**Engineer:** The surface this nanobody covers is a stretch of strands and a neighbouring helix near the C-terminus of nucleoside 2-deoxyribosyltransferase from Candidatus Pacearchaeota.

The target is: MKIQLAYKFTGENKEELQEILQKVIELLRDKGHETYAPIFDFSYEGKTKEEIYTGTLDKLDESDAMFVLIRGEEKSEGMLVELGYAIAKKKKIILAIKKGIESRTRYYAQIIIEFRDIPDMLNKLKKLEIR

The starting binder is: QVQLVESGGGLVQAGGSLRLSCTASGYIGRRNNMAWYRQAPGKERELVAAILLDGSTVYADSVKGRFTISRDNTKNTVSLQMDSLKPEDTAVYYCNAGIIVVGGTNPNNFWGQGTQVTVSS

A model of the two together, with the target as the first chain:
Amino acid sequence: MKIQLAYKFTGENKEELQEILQKVIELLRDKGHETYAPIFDFSYEGKTKEEIYTGTLDKLDESDAMFVLIRGEEKSEGMLVELGYAIAKKKKIILAIKKGIESRTRYYAQIIIEFRDIPDMLNKLKKLEIR
Amino acid sequence: QVQLVESGGGLVQAGGSLRLSCTASGYIGRRNNMAWYRQAPGKERELVAAILLDGSTVYADSVKGRFTISRDNTKNTVSLQMDSLKPEDTAVYYCNAGIIVVGGTNPNNFWGQGTQVTVSS
């Protein structure tokens, strides 16, 4: 599958987020999936905000699935817009969400990975074969 | 009344095979992703295999290549063919309808009562 990653970016520690997402990408690619994550794969240099935001939706159109990471209670406007777009386009939604977080996003997912911490999430993702 | 009814459990020697079947009452089988979970004594319930409405499948790594999930929409049944069975596959197997959850359960899902699978060495 072609899988686009979605995550809260604003207000996050960029280095930590990149480490987490890189490990997710490695696991998905090891199982034969293609991945797209704006933080790594989209060039922001010299682009307007309009070009950045519409570019991520264009890439989502090409995808089969969206992998959504929710680690905290704080909402992300950009992630929720992308999720709404994915729902409308009937993309497969895989939601990795920290245990105990109440979120309406749970009701739109086909697959939920509930996790205690990031190592637990990675272990659960590693043990799945999605075809 | 909504019910999921499992069948096909039993005792089998290691290396043997079993086929589990689950029949969903009413509209449940046509409206939901279907899955098998299992729970061994002293362990938490874990996802084994799922089949989504679009025909996509999900397998736990521990059963990949040995177990096959399939669905018959005309009979509202989901089946789990279990080959090359090992003693560690011993568990109660539960049929489930709804959102597929790893590391927990969705309270809005429907569950069967479970069927025992015992694999002797």

Numbering is sequential along each chain, not by antibody convention. How do they meet?

Analyst: Every structure and effect here is predicted, with no measurement involved. The binder's CDR3 forms backbone hydrogen bonds along target Gln110 to Glu114. CDR2 and the adjoining framework do likewise along target Lys127 to Arg131, and CDR2 side chains meet target Lys92.

Engineer: With the start as the current lead, evaluate the effect of Y59R/I100Y on affinity.

Analyst: Predicted affinity decreases sharply. Binder Tyr59 bonds to the backbone of target Glu129, while binder Ile100 bonds to target Gln110 and Ile112 and rests against Ile111. The candidate cannot be placed reliably, and neither swap can be singled out.

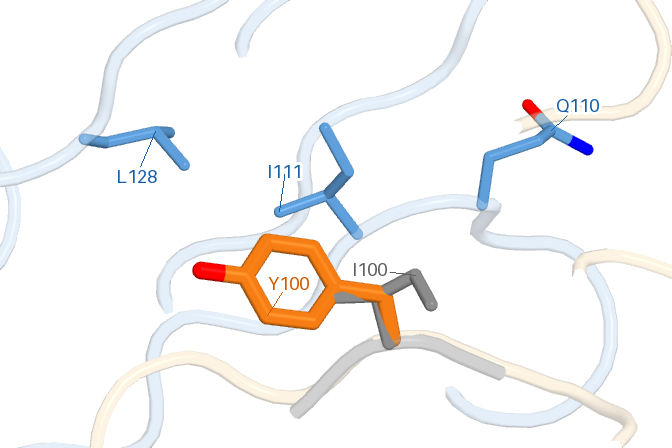
I100Y beside target Gln110, Ile111 and Leu128, with the old side chain gray, the new one orange and target residues blue. Here and below, any dashes link polar atoms that lie close in one sampled model; the description keeps to bonds found in a majority of the models.

Engineer: Does L52R/S56K leave binding intact?

Analyst: No, it severely impairs predicted binding. In CDR2, Leu52 leans on target Lys92 and Ser56 hydrogen-bonds to it. No dependable pose remains, perhaps because the new positive charges repel that lysine.

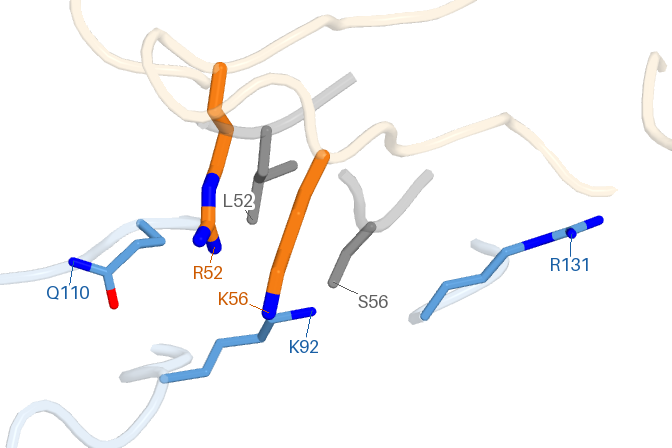
L52R/S56K near target Lys92, Gln110 and Arg131.

Engineer: Tell me whether T105H gains or loses affinity.

Analyst: It loses predicted affinity. Thr105 in CDR3 grazes target Glu114, whereas histidine finds no lasting partner. So small a contact hardly explains the loss.

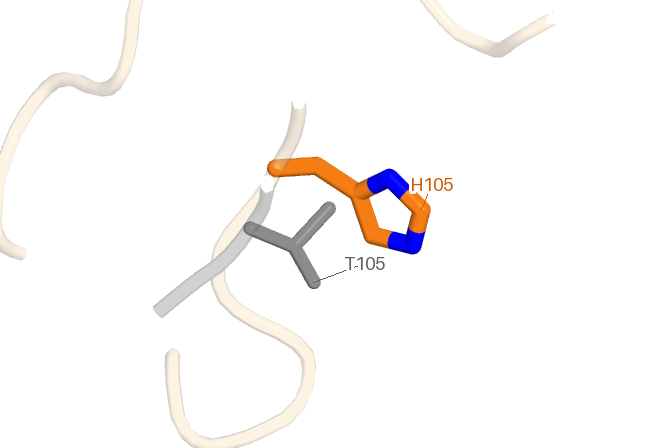
T105H, with no target residue near enough to draw.

Engineer: Predict the consequence of I99F for target engagement.

Analyst: Much weaker engagement is expected. Either CDR3 side chain lies against target Tyr107 and Ile112, but binder Ile100 loses its backbone bond to target Gln110, suggesting that the ring displaces the loop. Binder Asp61 also nears the like-charged target Glu129.

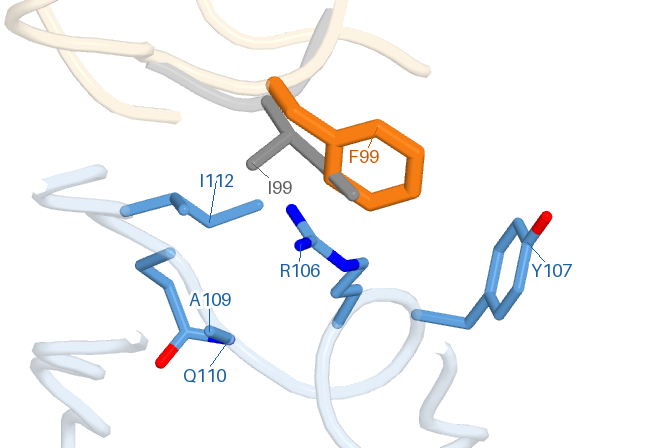
I99F among target Tyr107, Gln110 and Ile112.

Engineer: Would one anticipate I99K to bind less well than the current lead?

Analyst: No, better binding is predicted, and this candidate becomes the current lead. Lysine keeps the contacts with target Tyr107 and Ile112 and adds hydrogen bonds to the backbone of Tyr107 and Ala109. A slender chain tipped with a donor seems to suit this helix end. Binder Asp61 nears target Glu129 here too, so that alone is unlikely to explain phenylalanine's result.

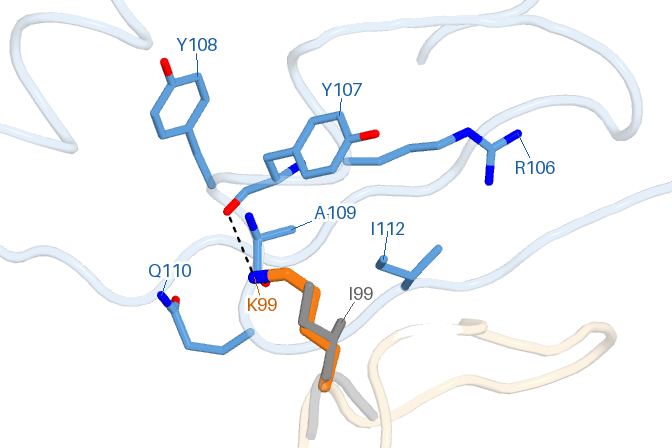
I99K among target Tyr107, Ala109 and Ile112.

Engineer: Evaluate S56N/G103S on that background.

Analyst: Computed affinity decreases. Binder Asn56 keeps the bond to target Lys92 and adds one to the Arg131 backbone. In CDR3, Ser103 bonds to target Glu114 and Lys124, which glycine only brushed. However, binder Val102 loses its backbone bond to target Glu114 and its contact with Lys124, which may outweigh the additions.

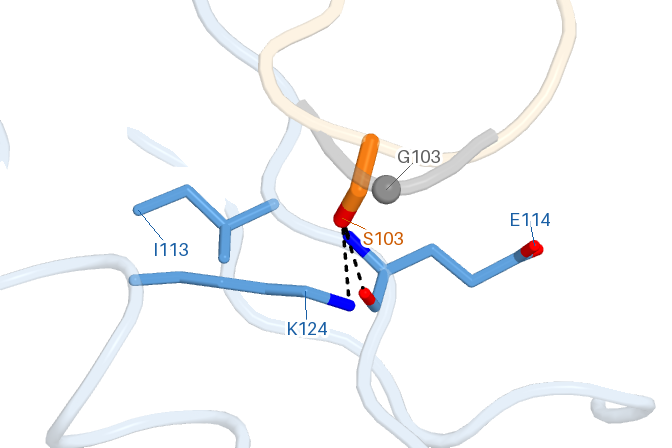
G103S beside target Ile113, Glu114 and Lys124.

Engineer: Does G29L/N108Y leave binding intact?

Analyst: Yes, predicted binding is essentially untouched. Position 29 in CDR1 has no stable target contact either way. In CDR3, Tyr108 settles against target Tyr107, which asparagine only skimmed, without evident net benefit. Neither swap is kept.

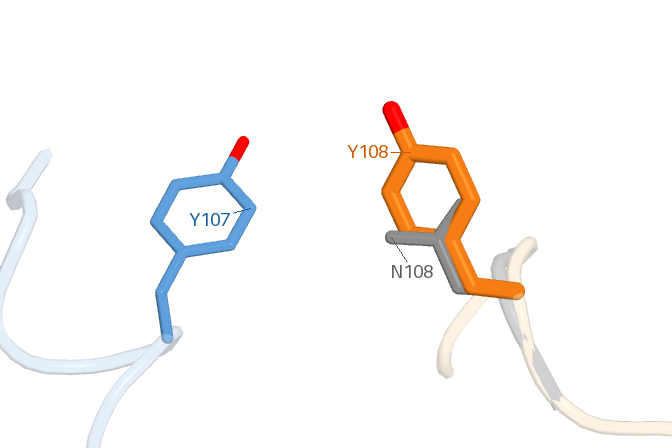
N108Y next to target Tyr107.

Engineer: Does V58K/I100F gain or lose affinity?

Analyst: It loses a great deal of predicted affinity. Binder Val58 and Ile100 sit against target Ile130 and Ile111 respectively, and the candidate has no trustworthy pose. Charge or extra bulk on this nonpolar patch could be responsible.

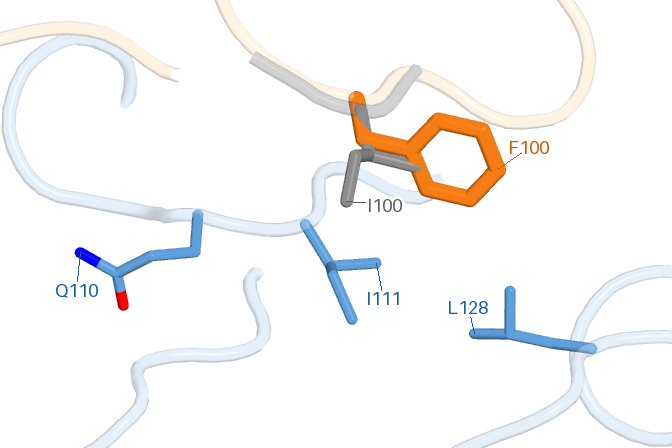
I100F near target Gln110, Ile111 and Leu128.

Engineer: Predict the consequence of D54E/G103A.

Analyst: Far weaker engagement is expected. In CDR2, Glu54 preserves aspartate's salt bridge to target Lys92. Binder Ala103 presses on target Lys124, and binder Val102 again loses its bond to target Glu114. That casts suspicion on the alanine, though the swaps are not separated.

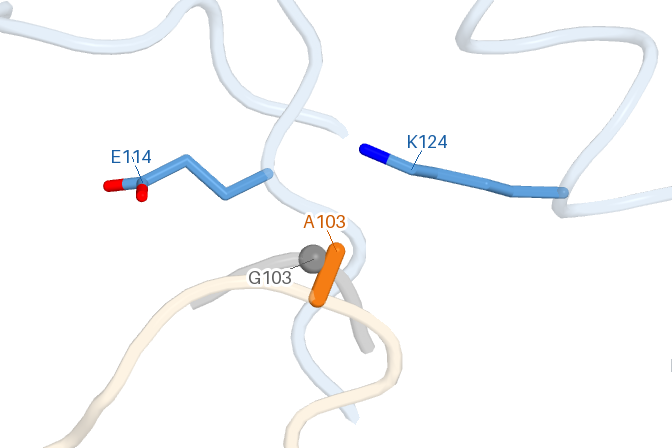
G103A beside target Glu114 and Lys124.

Engineer: Would one anticipate weaker binding from D54K?

Analyst: Yes, weaker binding is predicted. Binder Lys54 bonds to the backbone of target Lys90, and binder Ser56 to that of target Arg131, but these apparently cannot replace the lost salt bridge with target Lys92.

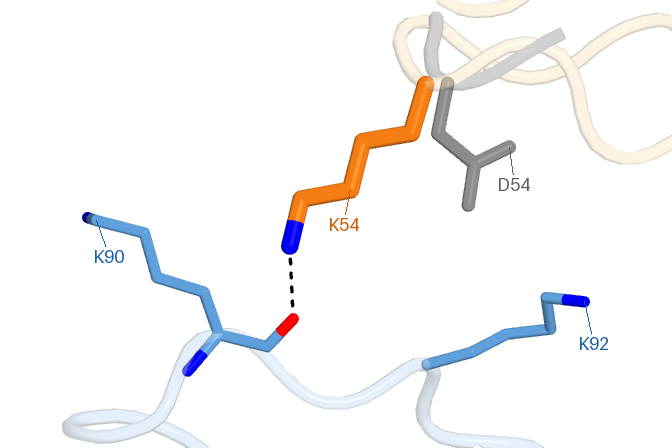
D54K near target Lys90 and Lys92.

Engineer: Evaluate the effect of G103M.

Analyst: Modelled affinity falls steeply. Methionine lies against target Lys124, while binder Val102 loses both that contact and its backbone bond to target Glu114. This lone swap suggests that a side chain here pries the backbones apart.

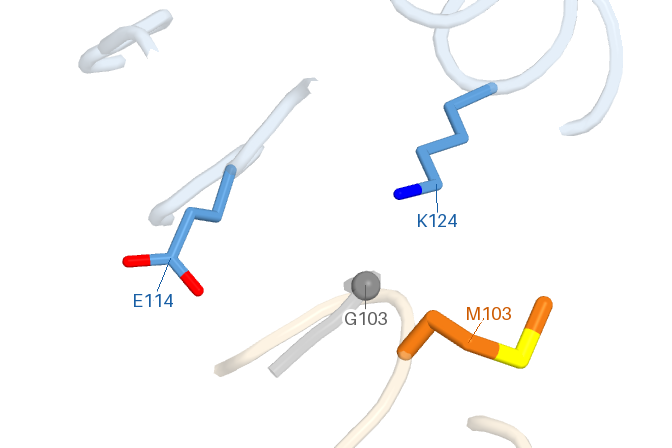
G103M beside target Glu114 and Lys124.

Engineer: Does T57D/Y59K leave binding intact?

Analyst: Yes, predicted binding is about the same, so the current lead stays. These CDR2 positions keep their backbone bonds to target Arg131 and Glu129. Binder Asp57 adds a salt bridge to target Arg131, perhaps worth little at a chain end where water competes.

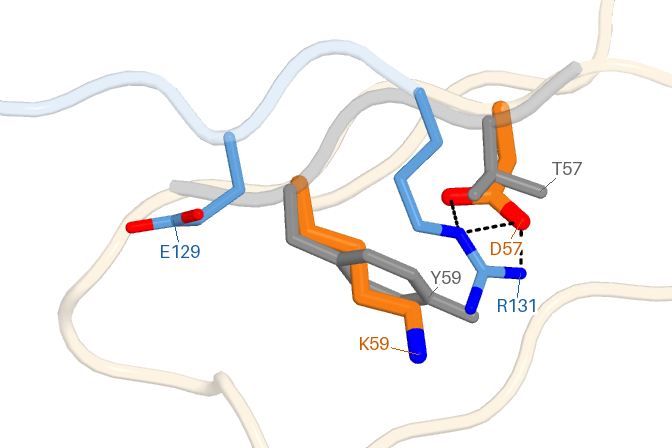
T57D/Y59K alongside target Glu129 and Arg131.

Engineer: Tell me whether V58A/V101I gains or loses affinity.

Analyst: It is predicted to lose heavily. Binder Ala58 still touches target Ile130, and position 101 in CDR3 still only skims target Ile112, now also Glu114. Alanine may cover too little nonpolar surface, but the contacts do not settle the cause.

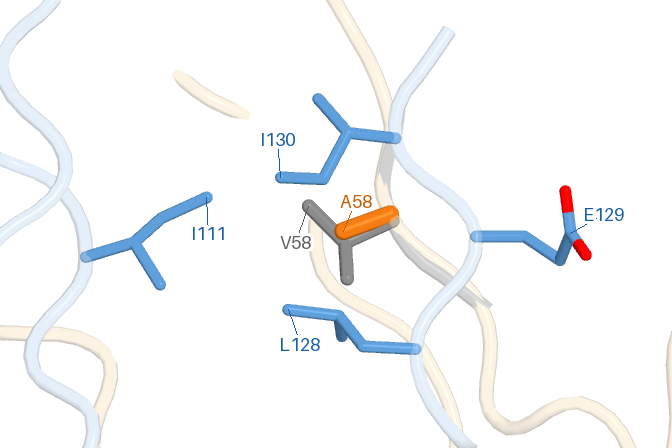
V58A among target Ile111, Leu128 and Ile130.

Engineer: Predict the consequence of N33D/Y59W.

Analyst: Stronger engagement is expected, and both swaps join the current lead. Binder Trp59 keeps the backbone bond to target Glu129 and also rests against that residue, while binder Val58 gains contact with target Ile111. Position 33 in CDR1 only brushes target Gln110 either way. The broader ring is a plausible cause, but is not isolated.

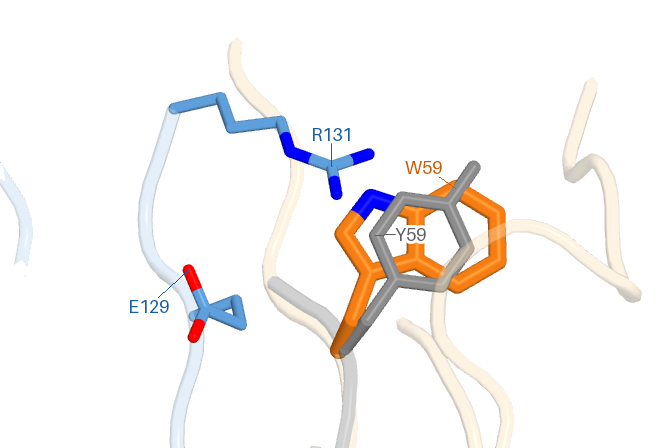
Y59W alongside target Glu129 and Arg131.

Engineer: Would one anticipate L52F/V58K to bind less well than the current lead?

Analyst: Yes, far weaker binding is predicted. Binder Leu52 contacts target Lys92 and Gln110, and binder Val58 contacts target Ile111 and Ile130. Like the earlier candidate containing V58K, this one has no convincing pose, which implicates lysine without clearing phenylalanine.

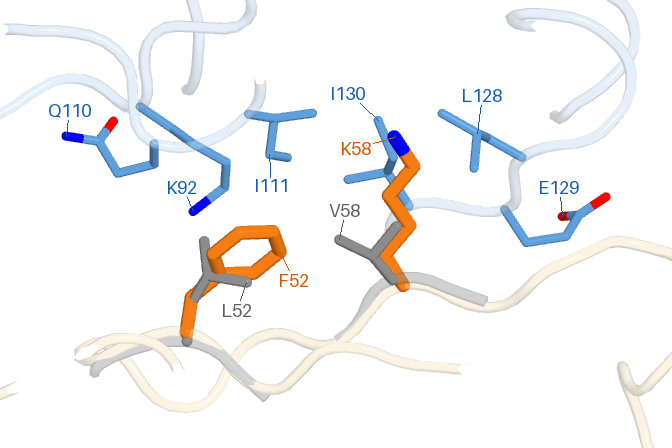
L52F/V58K laid onto the earlier design's pose, near target Lys92, Gln110, Ile111 and Ile130.

Engineer: Evaluate the effect of V58E.

Analyst: Predicted affinity drops sharply. Valine nestles against target Ile111 and Ile130, whereas glutamate leaves the binder without a reliable placement. These nonpolar neighbours probably cannot repay the cost of stripping water from a charge.

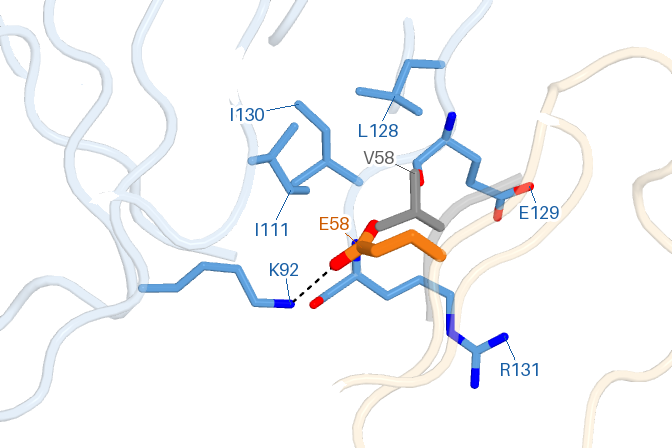
V58E among target Ile111, Leu128 and Ile130.

Engineer: Does L52M/N106Y leave binding intact?

Analyst: Yes, and it improves predicted binding, so both swaps enter the current lead. Binder Met52 keeps leucine's contacts with target Lys92 and Gln110. In CDR3, Tyr106 reaches target Tyr107, where asparagine had no lasting partner, though binder Val58 loses contact with target Ile111. The aromatic contact may help, but so may methionine.

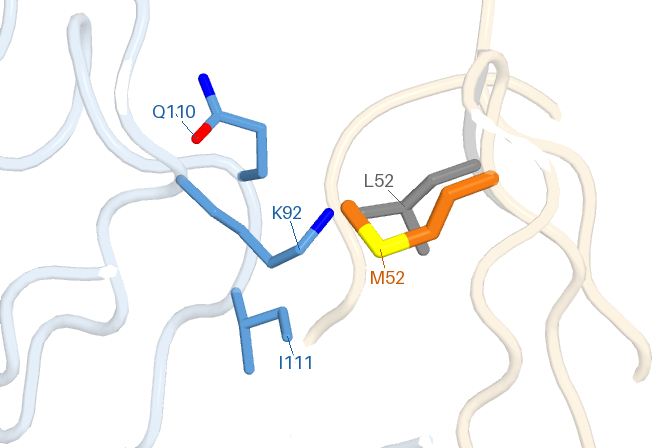
L52M near target Lys92, Gln110 and Ile111.

Engineer: Does G103R gain or lose affinity?

Analyst: It loses substantially in the prediction. Arginine leans on target Lys124, binder Val102 loses its bond to target Glu114, and binder Tyr106 leaves target Tyr107. Every replacement tried for this glycine breaks that same backbone bond, suggesting that the loop needs its small size or flexibility.

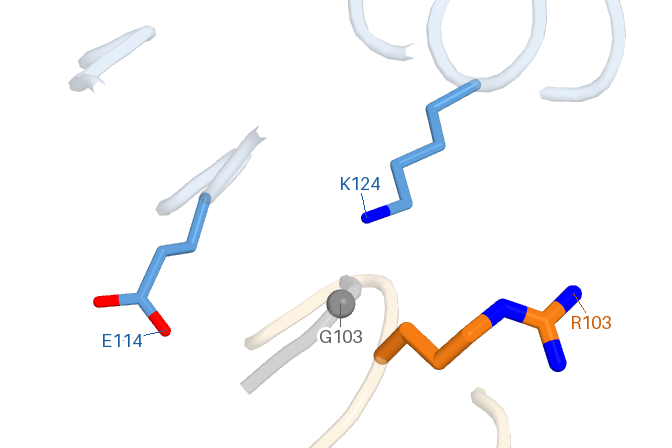
G103R beside target Glu114 and Lys124.

Engineer: Which candidate comes out best overall?

Analyst: The one carrying N33D/L52M/Y59W/I99K/N106Y. It is predicted to bind far better than the start, with a confidently modelled interface.

Its sequence is: QVQLVESGGGLVQAGGSLRLSCTASGYIGRRNDMAWYRQAPGKERELVAAIMLDGSTVWADSVKGRFTISRDNTKNTVSLQMDSLKPEDTAVYYCNAGKIVVGGTYPNNFWGQGTQVTVSS

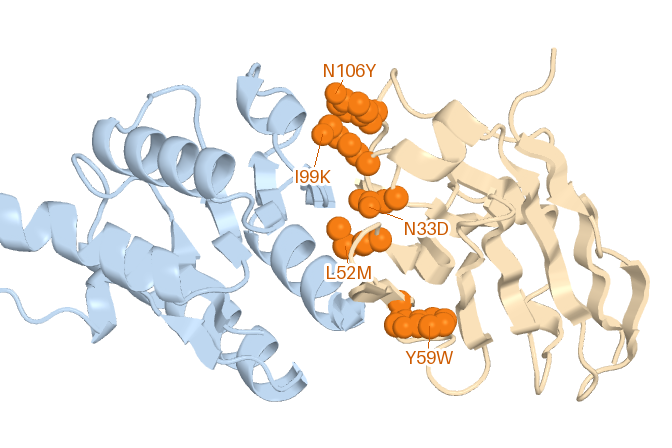
The whole final complex, with the target pale blue, the binder pale orange and side chains that differ from the start as orange spheres.

Engineer: What does this target want from a binder?

Analyst: The predictions favor preserving backbone pairing: binder Ile100 and Val102 with target Gln110, Ile112 and Glu114, and binder Thr57, Trp59 and Asp61 with target Arg131, Glu129 and Lys127. Branched nonpolar side chains at binder 58, 100 and 102 cover target Ile111, Ile113, Leu128 and Ile130. Around them, binder Asp54 and Ser56 hold target Lys92, and binder Lys64 pairs with target Glu129.

They also favor lysine at binder 99, donating hydrogen bonds at the helix end, and glycine at 103. Binder Trp59 and Tyr106 look useful, although each is supported only together with its partner swap, N33D and L52M respectively.

On the binder, they disfavor charge at 58, phenylalanine at 99, a side chain at 103 and positive charge facing target Lys92. Aromatics at binder 100 and alanine at 58 are suspect, on evidence from paired swaps only. Added contacts do not appear to pay when they cost backbone pairing.